Side-chain replacements in a minibinder against a Paenibacillaceae phage tail assembly protein

Target, possibly one domain of the protein: MENYTLLRPIDFEGERVTEISYDLESLNGGDMLAIERQFLNTSNGNQYIMVKETTKEFQVYVLAKAAGKPVEFFFALKAQDFSQLTMRVNNFFIEAELATMAQAEQQS

Starting binder, 84 residues: SEEEFRKVLRRFKRFAEEAEEEYREKGKASPERVEEMEEEYYEIIAEFLELRARNPGEVNAEIVELFKEYYRRAARTIERFLRQ

A model of the two together, with the target as the first chain:
Amino acid sequence: MENYTLLRPIDFEGERVTEISYDLESLNGGDMLAIERQFLNTSNGNQYIMVKETTKEFQVYVLAKAAGKPVEFFFALKAQDFSQLTMRVNNFFIEAELATMAQAEQQS
Amino acid sequence: SEEEFRKVLRRFKRFAEEAEEEYREKGKASPERVEEMEEEYYEIIAEFLELRARNPGEVNAEIVELFKEYYRRAARTIERFLRQ
């Protein structure tokens, strides 16, 4: 469980928001399939993107699932907070990829 | 080829070093400038991952450690700019 304190608090659906709790580690295969389907359905061009994890659109869908919040919540964030949170998602996938590379080396 | 990976790593090293130098000299950057840095950061990562997908057996321990170093240095620096 991760917690992020907003640099620029917002009001969303009548409540003042100063922080966001999310859990990227809790996402399972079903969650990832749903996220991928959402990403592909948003635009026809998305099916041609080889590394979707580096796109802000995919990262927002991941955040929404991990926080249990609608994507509209993240669209309402101020730019600095939006960029910070989406970069954390990218880094989460990169750290996972690095672990995979290290394991493949040990087995070969 | 391994040369393709090293070319991307040299680009990432230069990017990370230039970002660190800019932060050291200026301590801040315009939102437009930070967006440019993010775009290049993501572009380099995407290029590396695409190369890995096409050449999975050519990634050795040294390439992994260099990518890890440059990725983390660049990420840390961009996060500092974002907090300003």
């Amino acid at each position: 469980m991760e917690n992020y304190t907003l640099l620029r608090p917002i009001d969303f659906e009548g409540e003042r928001v100063t922080e966001i709790s999310y859990d990227l580690e809790s996402l399972n295969g079903g969650d990832m399939l749903a996220i991928e389907r959402q990403f592909l359905n948003t635009s026809n061009g998305n099916q041609y993107i080889m590394v979707k994890e580096t796109t802000k659109e995919f990262q927002v869908y991941v955040l929404a699932k991990a926080a249990g919040k609608p994507v509209e919540f993240f669209f309402a964030l101020k730019a600095q907070d939006f960029s910070q949170l989406t970069m954390r998602v990218n880094n989460f996938f990169i750290e996972a990829e690095l672990a995979t590379m290290a394991q493949a080396e040990q087995q070969s | 080829s391994e040369e393709e990976f090293r070319k991307v790593l040299r680009r990432f090293k230069r990017f990370a070093e230039e970002a660190e130098e800019e932060y050291r000299e200026k301590g801040k950057a315009s939102p437009e400038r930070v967006e440019e840095m993010e775009e290049e950061y993501y572009e380099i990562i995407a290029e590396f991952l695409e190369l890995r997908a096409r050449n999975p057996g050519e990634v050795n321990a040294e390439i992994v450690e260099l990518f890890k170093e440059y990725y983390r240095r660049a990420a840390r620096t961009i996060e500092r700019f974002l907090r300003q």

The site was mostly helical, covering the target's Gln80 to Glu105 and a patch from Met50 to Lys56. Binder helices 2 and 3 lay against its hydrophobic Met87, Ile94, Leu98 and Met101. All structures and outcomes here were computed, and none came from an assay.

Each round modified the parent, the best design up to that point. Residues below are the binder's unless assigned to the target.

1. The replacement p.Ile45Leu altered a helix 2 residue resting on target Ile94. The calculation favored it, and it became the parent. Leucine kept that contact, while Tyr42 gained target Gln59 and Met87, and Tyr41 lost a hydrogen bond to target Asn91. Moving the side-chain branch may have let the helix settle better.

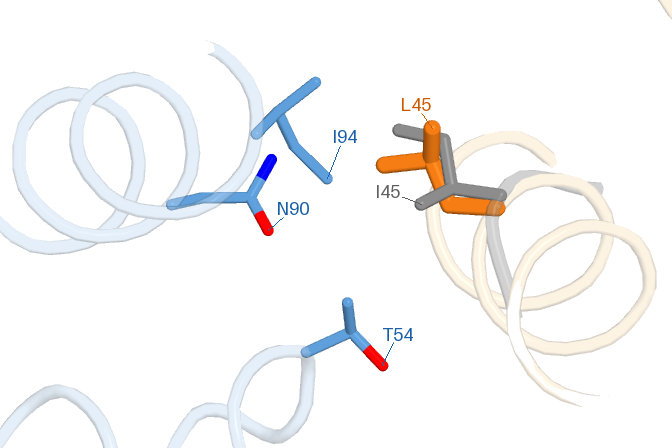
The p.Ile45Leu site, with the old side chain gray, the new one orange, and target Thr54, Asn90 and Ile94 blue. Each close-up shows one of several predicted models, with close polar atoms joined by dashes; the text follows the consensus of the predictions, so the two can differ.

2. In helix 2, p.Arg52Glu replaced an arginine that formed a salt bridge with target Glu97 and touched target Met101. The predicted effect was negative, and the parent stayed. Glutamate still reached the methionine but put two negative charges together, probably turning attraction into repulsion.

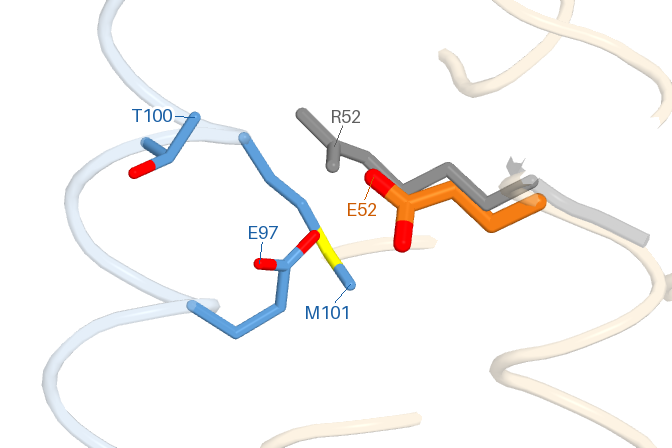
The p.Arg52Glu site with target Glu97, Thr100 and Met101.

3. This round combined p.Leu49Met, p.Arg52Met, p.Leu82Ser and p.Arg83Tyr. In helix 2, Leu49 had touched target Val51 and Glu97, and Arg52 had held its salt bridge. In helix 3, Leu82 had met target Gln80, Ser83 and Gln84, while Arg83 only grazed the surface. The set was dropped after a large predicted loss. The binder could not be placed reliably, so no single replacement could be blamed.

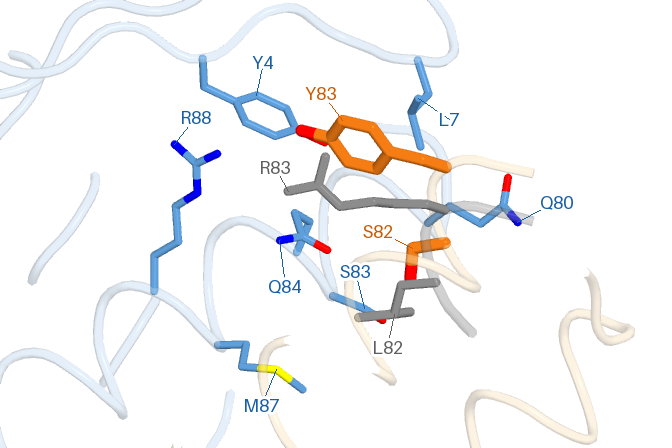
The p.Leu82Ser and p.Arg83Tyr sites, with target residues including Leu7, Gln80, Ser83 and Gln84.

4. At the binder's C-terminus, p.Gln84Leu changed a residue that brushed target Gln80. The prediction was essentially unchanged, and the parent was kept. Leucine made equally little contact, suggesting that this side chain contributed little.

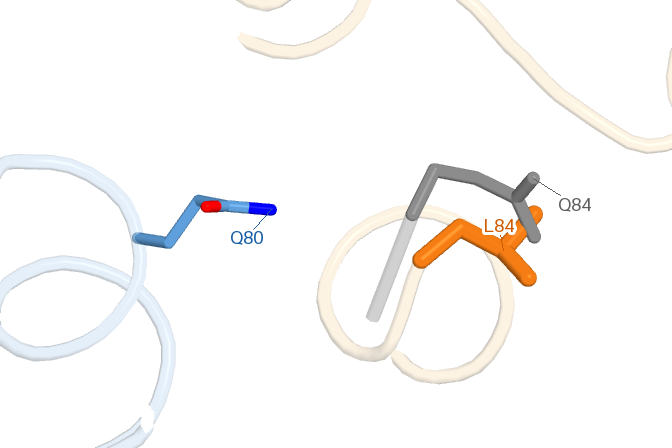
The p.Gln84Leu site with target Gln80.

5. With p.Leu49Tyr, a ring replaced the leucine lying against target Val51 and Glu97. It was strongly disfavored by the calculation and discarded. Tyrosine met target Thr54 instead, and neighboring Glu50 lost target Met50 and Val51. The ring probably fitted poorly into the space leucine had filled.

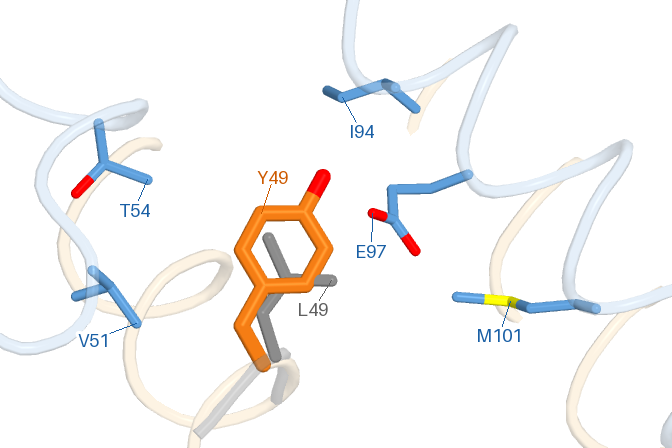
The p.Leu49Tyr site with target Val51, Thr54, Ile94, Glu97 and Met101.

6. The helix 2 replacement p.Tyr41Lys removed a tyrosine that covered target Met87 and hydrogen-bonded to target Asn90. A large predicted loss left the parent in place. Lysine bonded to target Asn91, the binder shifted, and Glu38 lost its links to target Lys56 and Ser83. The ring may have helped fix the binder's orientation.

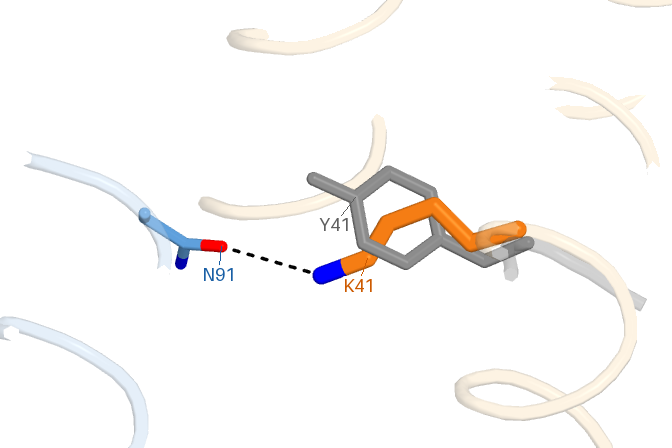
The p.Tyr41Lys site with target Asn91, the old binder superimposed on the new pose.

7. Near the end of helix 3, p.Leu82His changed a residue that touched target Ser83 and Gln84 and hydrogen-bonded through its backbone to target Gln80. The predicted effect was neutral, so leucine stayed. Histidine preserved the packing, with the backbone bond now going to target Gln84, which probably made it an even exchange.

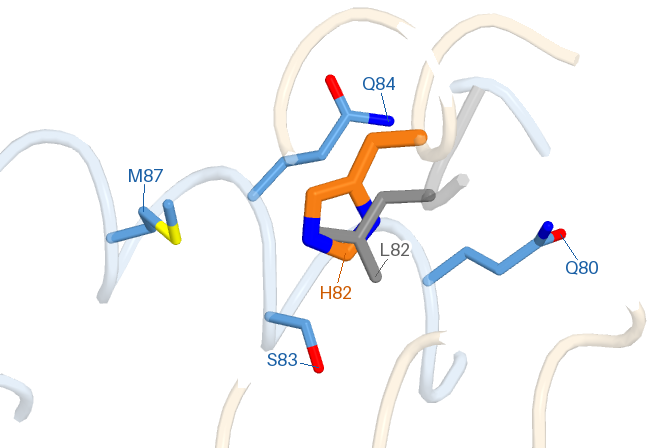
The p.Leu82His site with target Gln80, Ser83, Gln84 and Met87.

8. In helix 3, p.Phe67Ala replaced a ring contacting target Ile94, Leu98 and Met101. The calculation disfavored it, and phenylalanine was retained. Alanine scarcely reached target Leu98, and Tyr42 lost target Gln59 and Met87. Poorer burial of the hydrophobic surface was the likely cost.

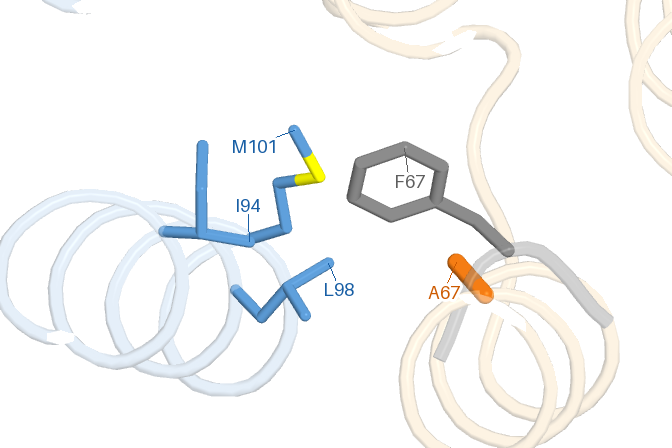
The p.Phe67Ala site with target Ile94, Leu98 and Met101.

9. One turn along, p.Tyr71Ile replaced a tyrosine that lay against target Asn91, Ile94 and Leu98 and hydrogen-bonded to target Asn91 and Glu95. The predicted effect was strongly negative, and the parent stood. Isoleucine touched only target Ile94, which Phe67 no longer contacted. A shorter, branched side chain apparently could not span this surface.

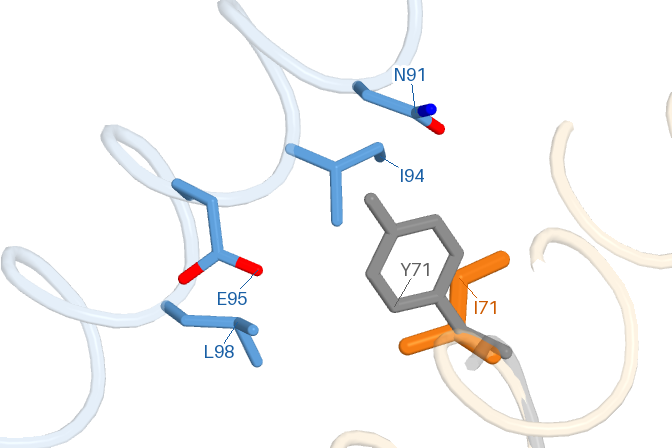
The p.Tyr71Ile site with target Asn91, Ile94, Glu95 and Leu98.

10. This round joined p.Leu49Phe, p.Glu50Arg, p.Ile78Thr and p.Leu82Glu. Leu49 had touched target Val51 and Glu97; Glu50, target Met50 and Val51; Ile78, target Met87; and Leu82, target Gln80, Ser83 and Gln84. Together they gave a large predicted loss and were not kept. Phe49 added target Ile94, but Arg50 only skimmed target Val51, Thr78 had no stable partner, and Glu82 retained just target Gln84. Thinner packing was a plausible cause, though no replacement was isolated.

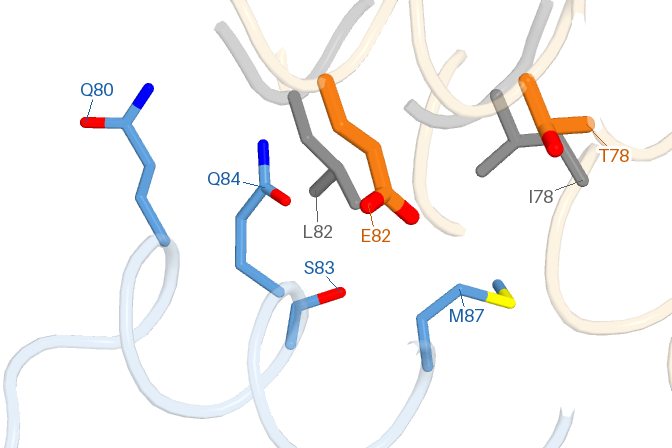
The p.Leu82Glu and p.Ile78Thr sites with target Gln80, Ser83, Gln84 and Met87.

11. In helix 3, p.Val64Ile added one carbon to a side chain touching target Met101. A predicted gain made this the parent. Isoleucine held that contact and also reached target Glu105, probably filling spare room without disturbing its neighbors.

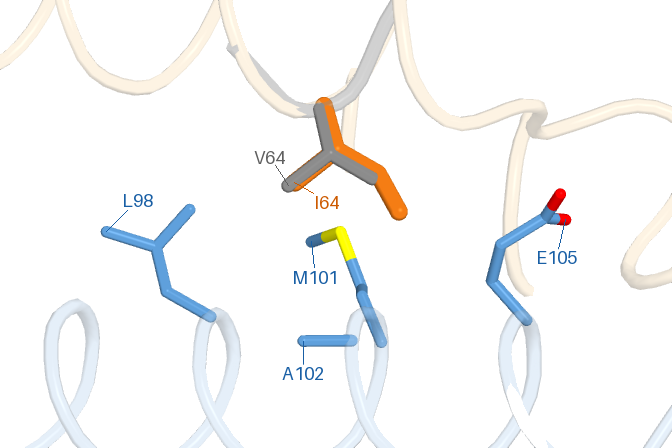
The p.Val64Ile site with target Leu98, Met101, Ala102 and Glu105.

12. Tried alone, p.Arg83Tyr removed a positive charge near target Arg88. The calculation showed no clear preference, and arginine stayed. Tyrosine settled against target Leu7 and Gln84. The contacts did not explain why added packing and relief of like charges brought no benefit.

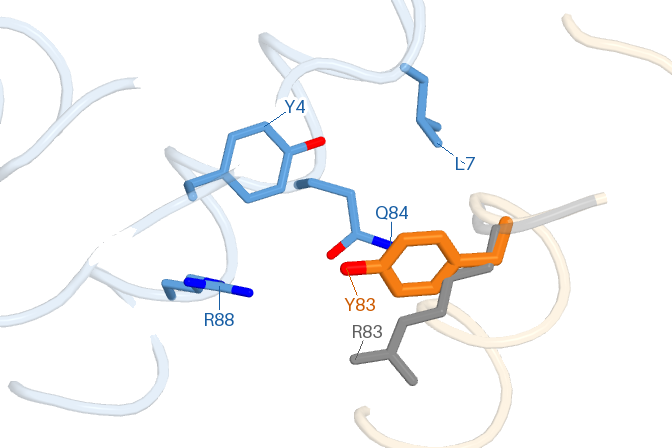
The p.Arg83Tyr site with target Tyr4, Leu7, Gln84 and Arg88.

13. The replacement p.Leu45Phe enlarged the helix 2 residue on target Ile94. It was strongly disfavored by the calculation, so leucine remained. Phenylalanine touched target Asn90 and Ile94, but Tyr41 switched its hydrogen bond from target Asn90 to target Asn91, Tyr42 lost target Met87, and Phe67 lost target Ile94. The ring likely crowded the center of the interface.

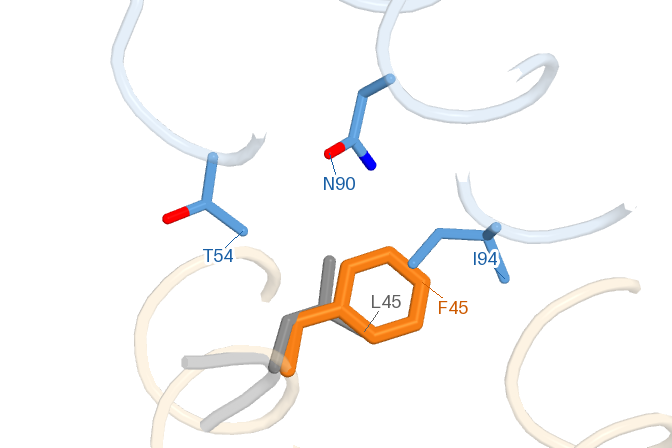
The p.Leu45Phe site with target Thr54, Asn90 and Ile94.

14. This round combined p.Ala53Arg, p.Tyr71Phe, p.Ala75Ser and p.Glu79Met. Ala53 had grazed target Met50, and Ala75 target Met87 and Asn91. Tyr71 had supplied ring packing and hydrogen bonds to target Asn91 and Glu95, and Glu79 had also bonded to target Asn91. The predicted effect was positive, and all four entered the parent. Arg53 lay against target Met50 and Val51, bonded to that methionine's backbone and formed a salt bridge with target Glu53. Phe71 kept the ring packing without the hydrogen bonds, Ser75 remained marginal, and Met79 met target Gln84 and Met87. The added contacts may have outweighed the lost bonds, but the credit could not be divided.

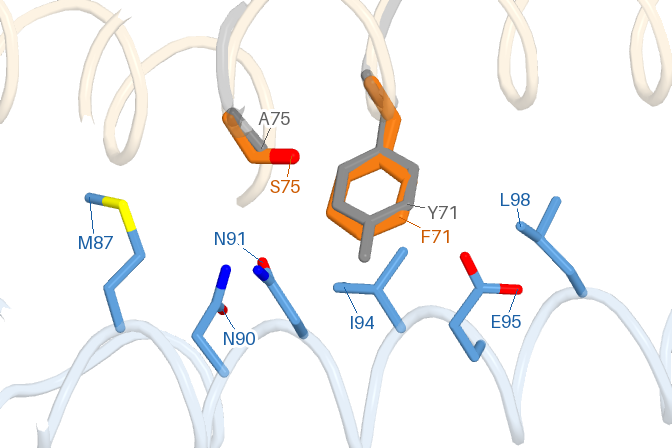
The p.Tyr71Phe and p.Ala75Ser sites, with target residues including Met87, Asn91, Ile94 and Glu95.

15. In helix 2, p.Ala46Ser added a hydroxyl to a residue in faint contact with target Val51 and Thr54. The prediction hardly moved, and the parent was retained. Serine hydrogen-bonded to target Thr54, perhaps only repaying the cost of taking its hydroxyl out of water.

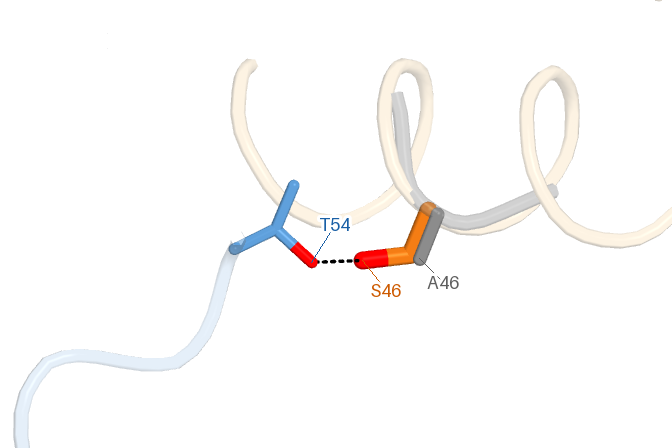
The p.Ala46Ser site with target Thr54.

16. In helix 1, p.Glu22Leu changed a residue with no lasting target contact. Neither gain nor loss was predicted, and glutamate stayed. Leucine also found no partner, consistent with a position outside the interface.

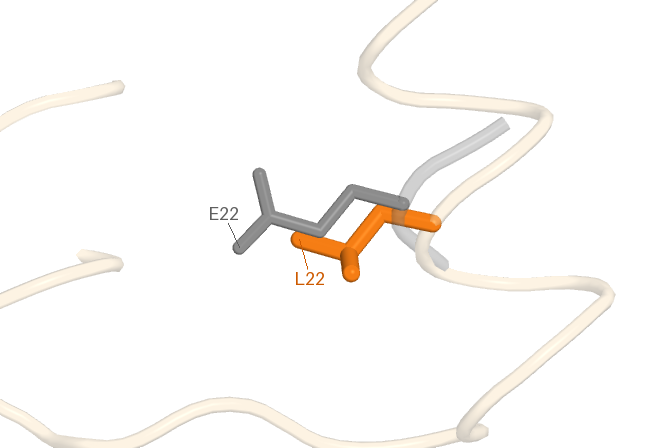
The p.Glu22Leu site, with no target residue near enough to draw.

The best design came from round 14 and represented a large predicted gain over the start, with a confidently modelled interface. It carried p.Ile45Leu, p.Ala53Arg, p.Val64Ile, p.Tyr71Phe, p.Ala75Ser and p.Glu79Met.

Final binder: SEEEFRKVLRRFKRFAEEAEEEYREKGKASPERVEEMEEEYYEILAEFLELRRRNPGEVNAEIIELFKEYFRRASRTIMRFLRQ

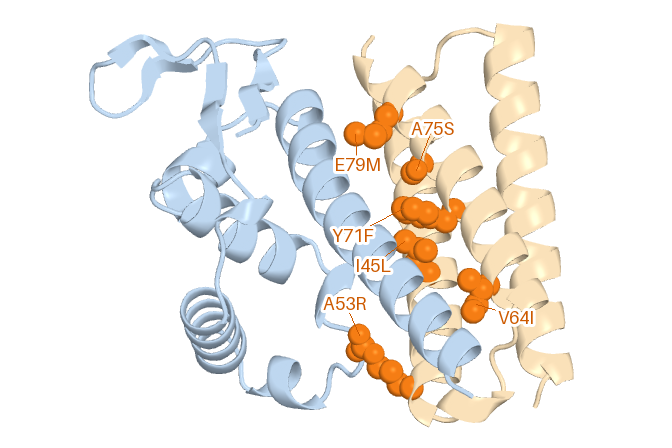
The final complex, with the target pale blue, the binder pale orange, and side chains differing from the start as orange spheres.

Overall, the predictions favored closely fitted hydrophobic cover for target Met87, Ile94, Leu98 and Met101. That meant aromatic rings at binder positions 41, 67 and 71, leucine at 45 and isoleucine at 64, with leucine at 49 against target Val51. Tyr42, Phe48, Ile78 and Met79 added packing, although their separate contributions were untested.

Around this core, the favored design paired opposite charges: Arg52 with target Glu97, Arg53 with target Glu53, Arg72 with target Glu95, and Glu38 with target Lys56. Only the first pair was probed alone. The calculation disfavored an acid at 52, phenylalanine at 45, tyrosine at 49 and the nonaromatic replacements tried at 41, 67 and 71. Single replacements at 22, 46 and 82 to 84 made little predicted difference.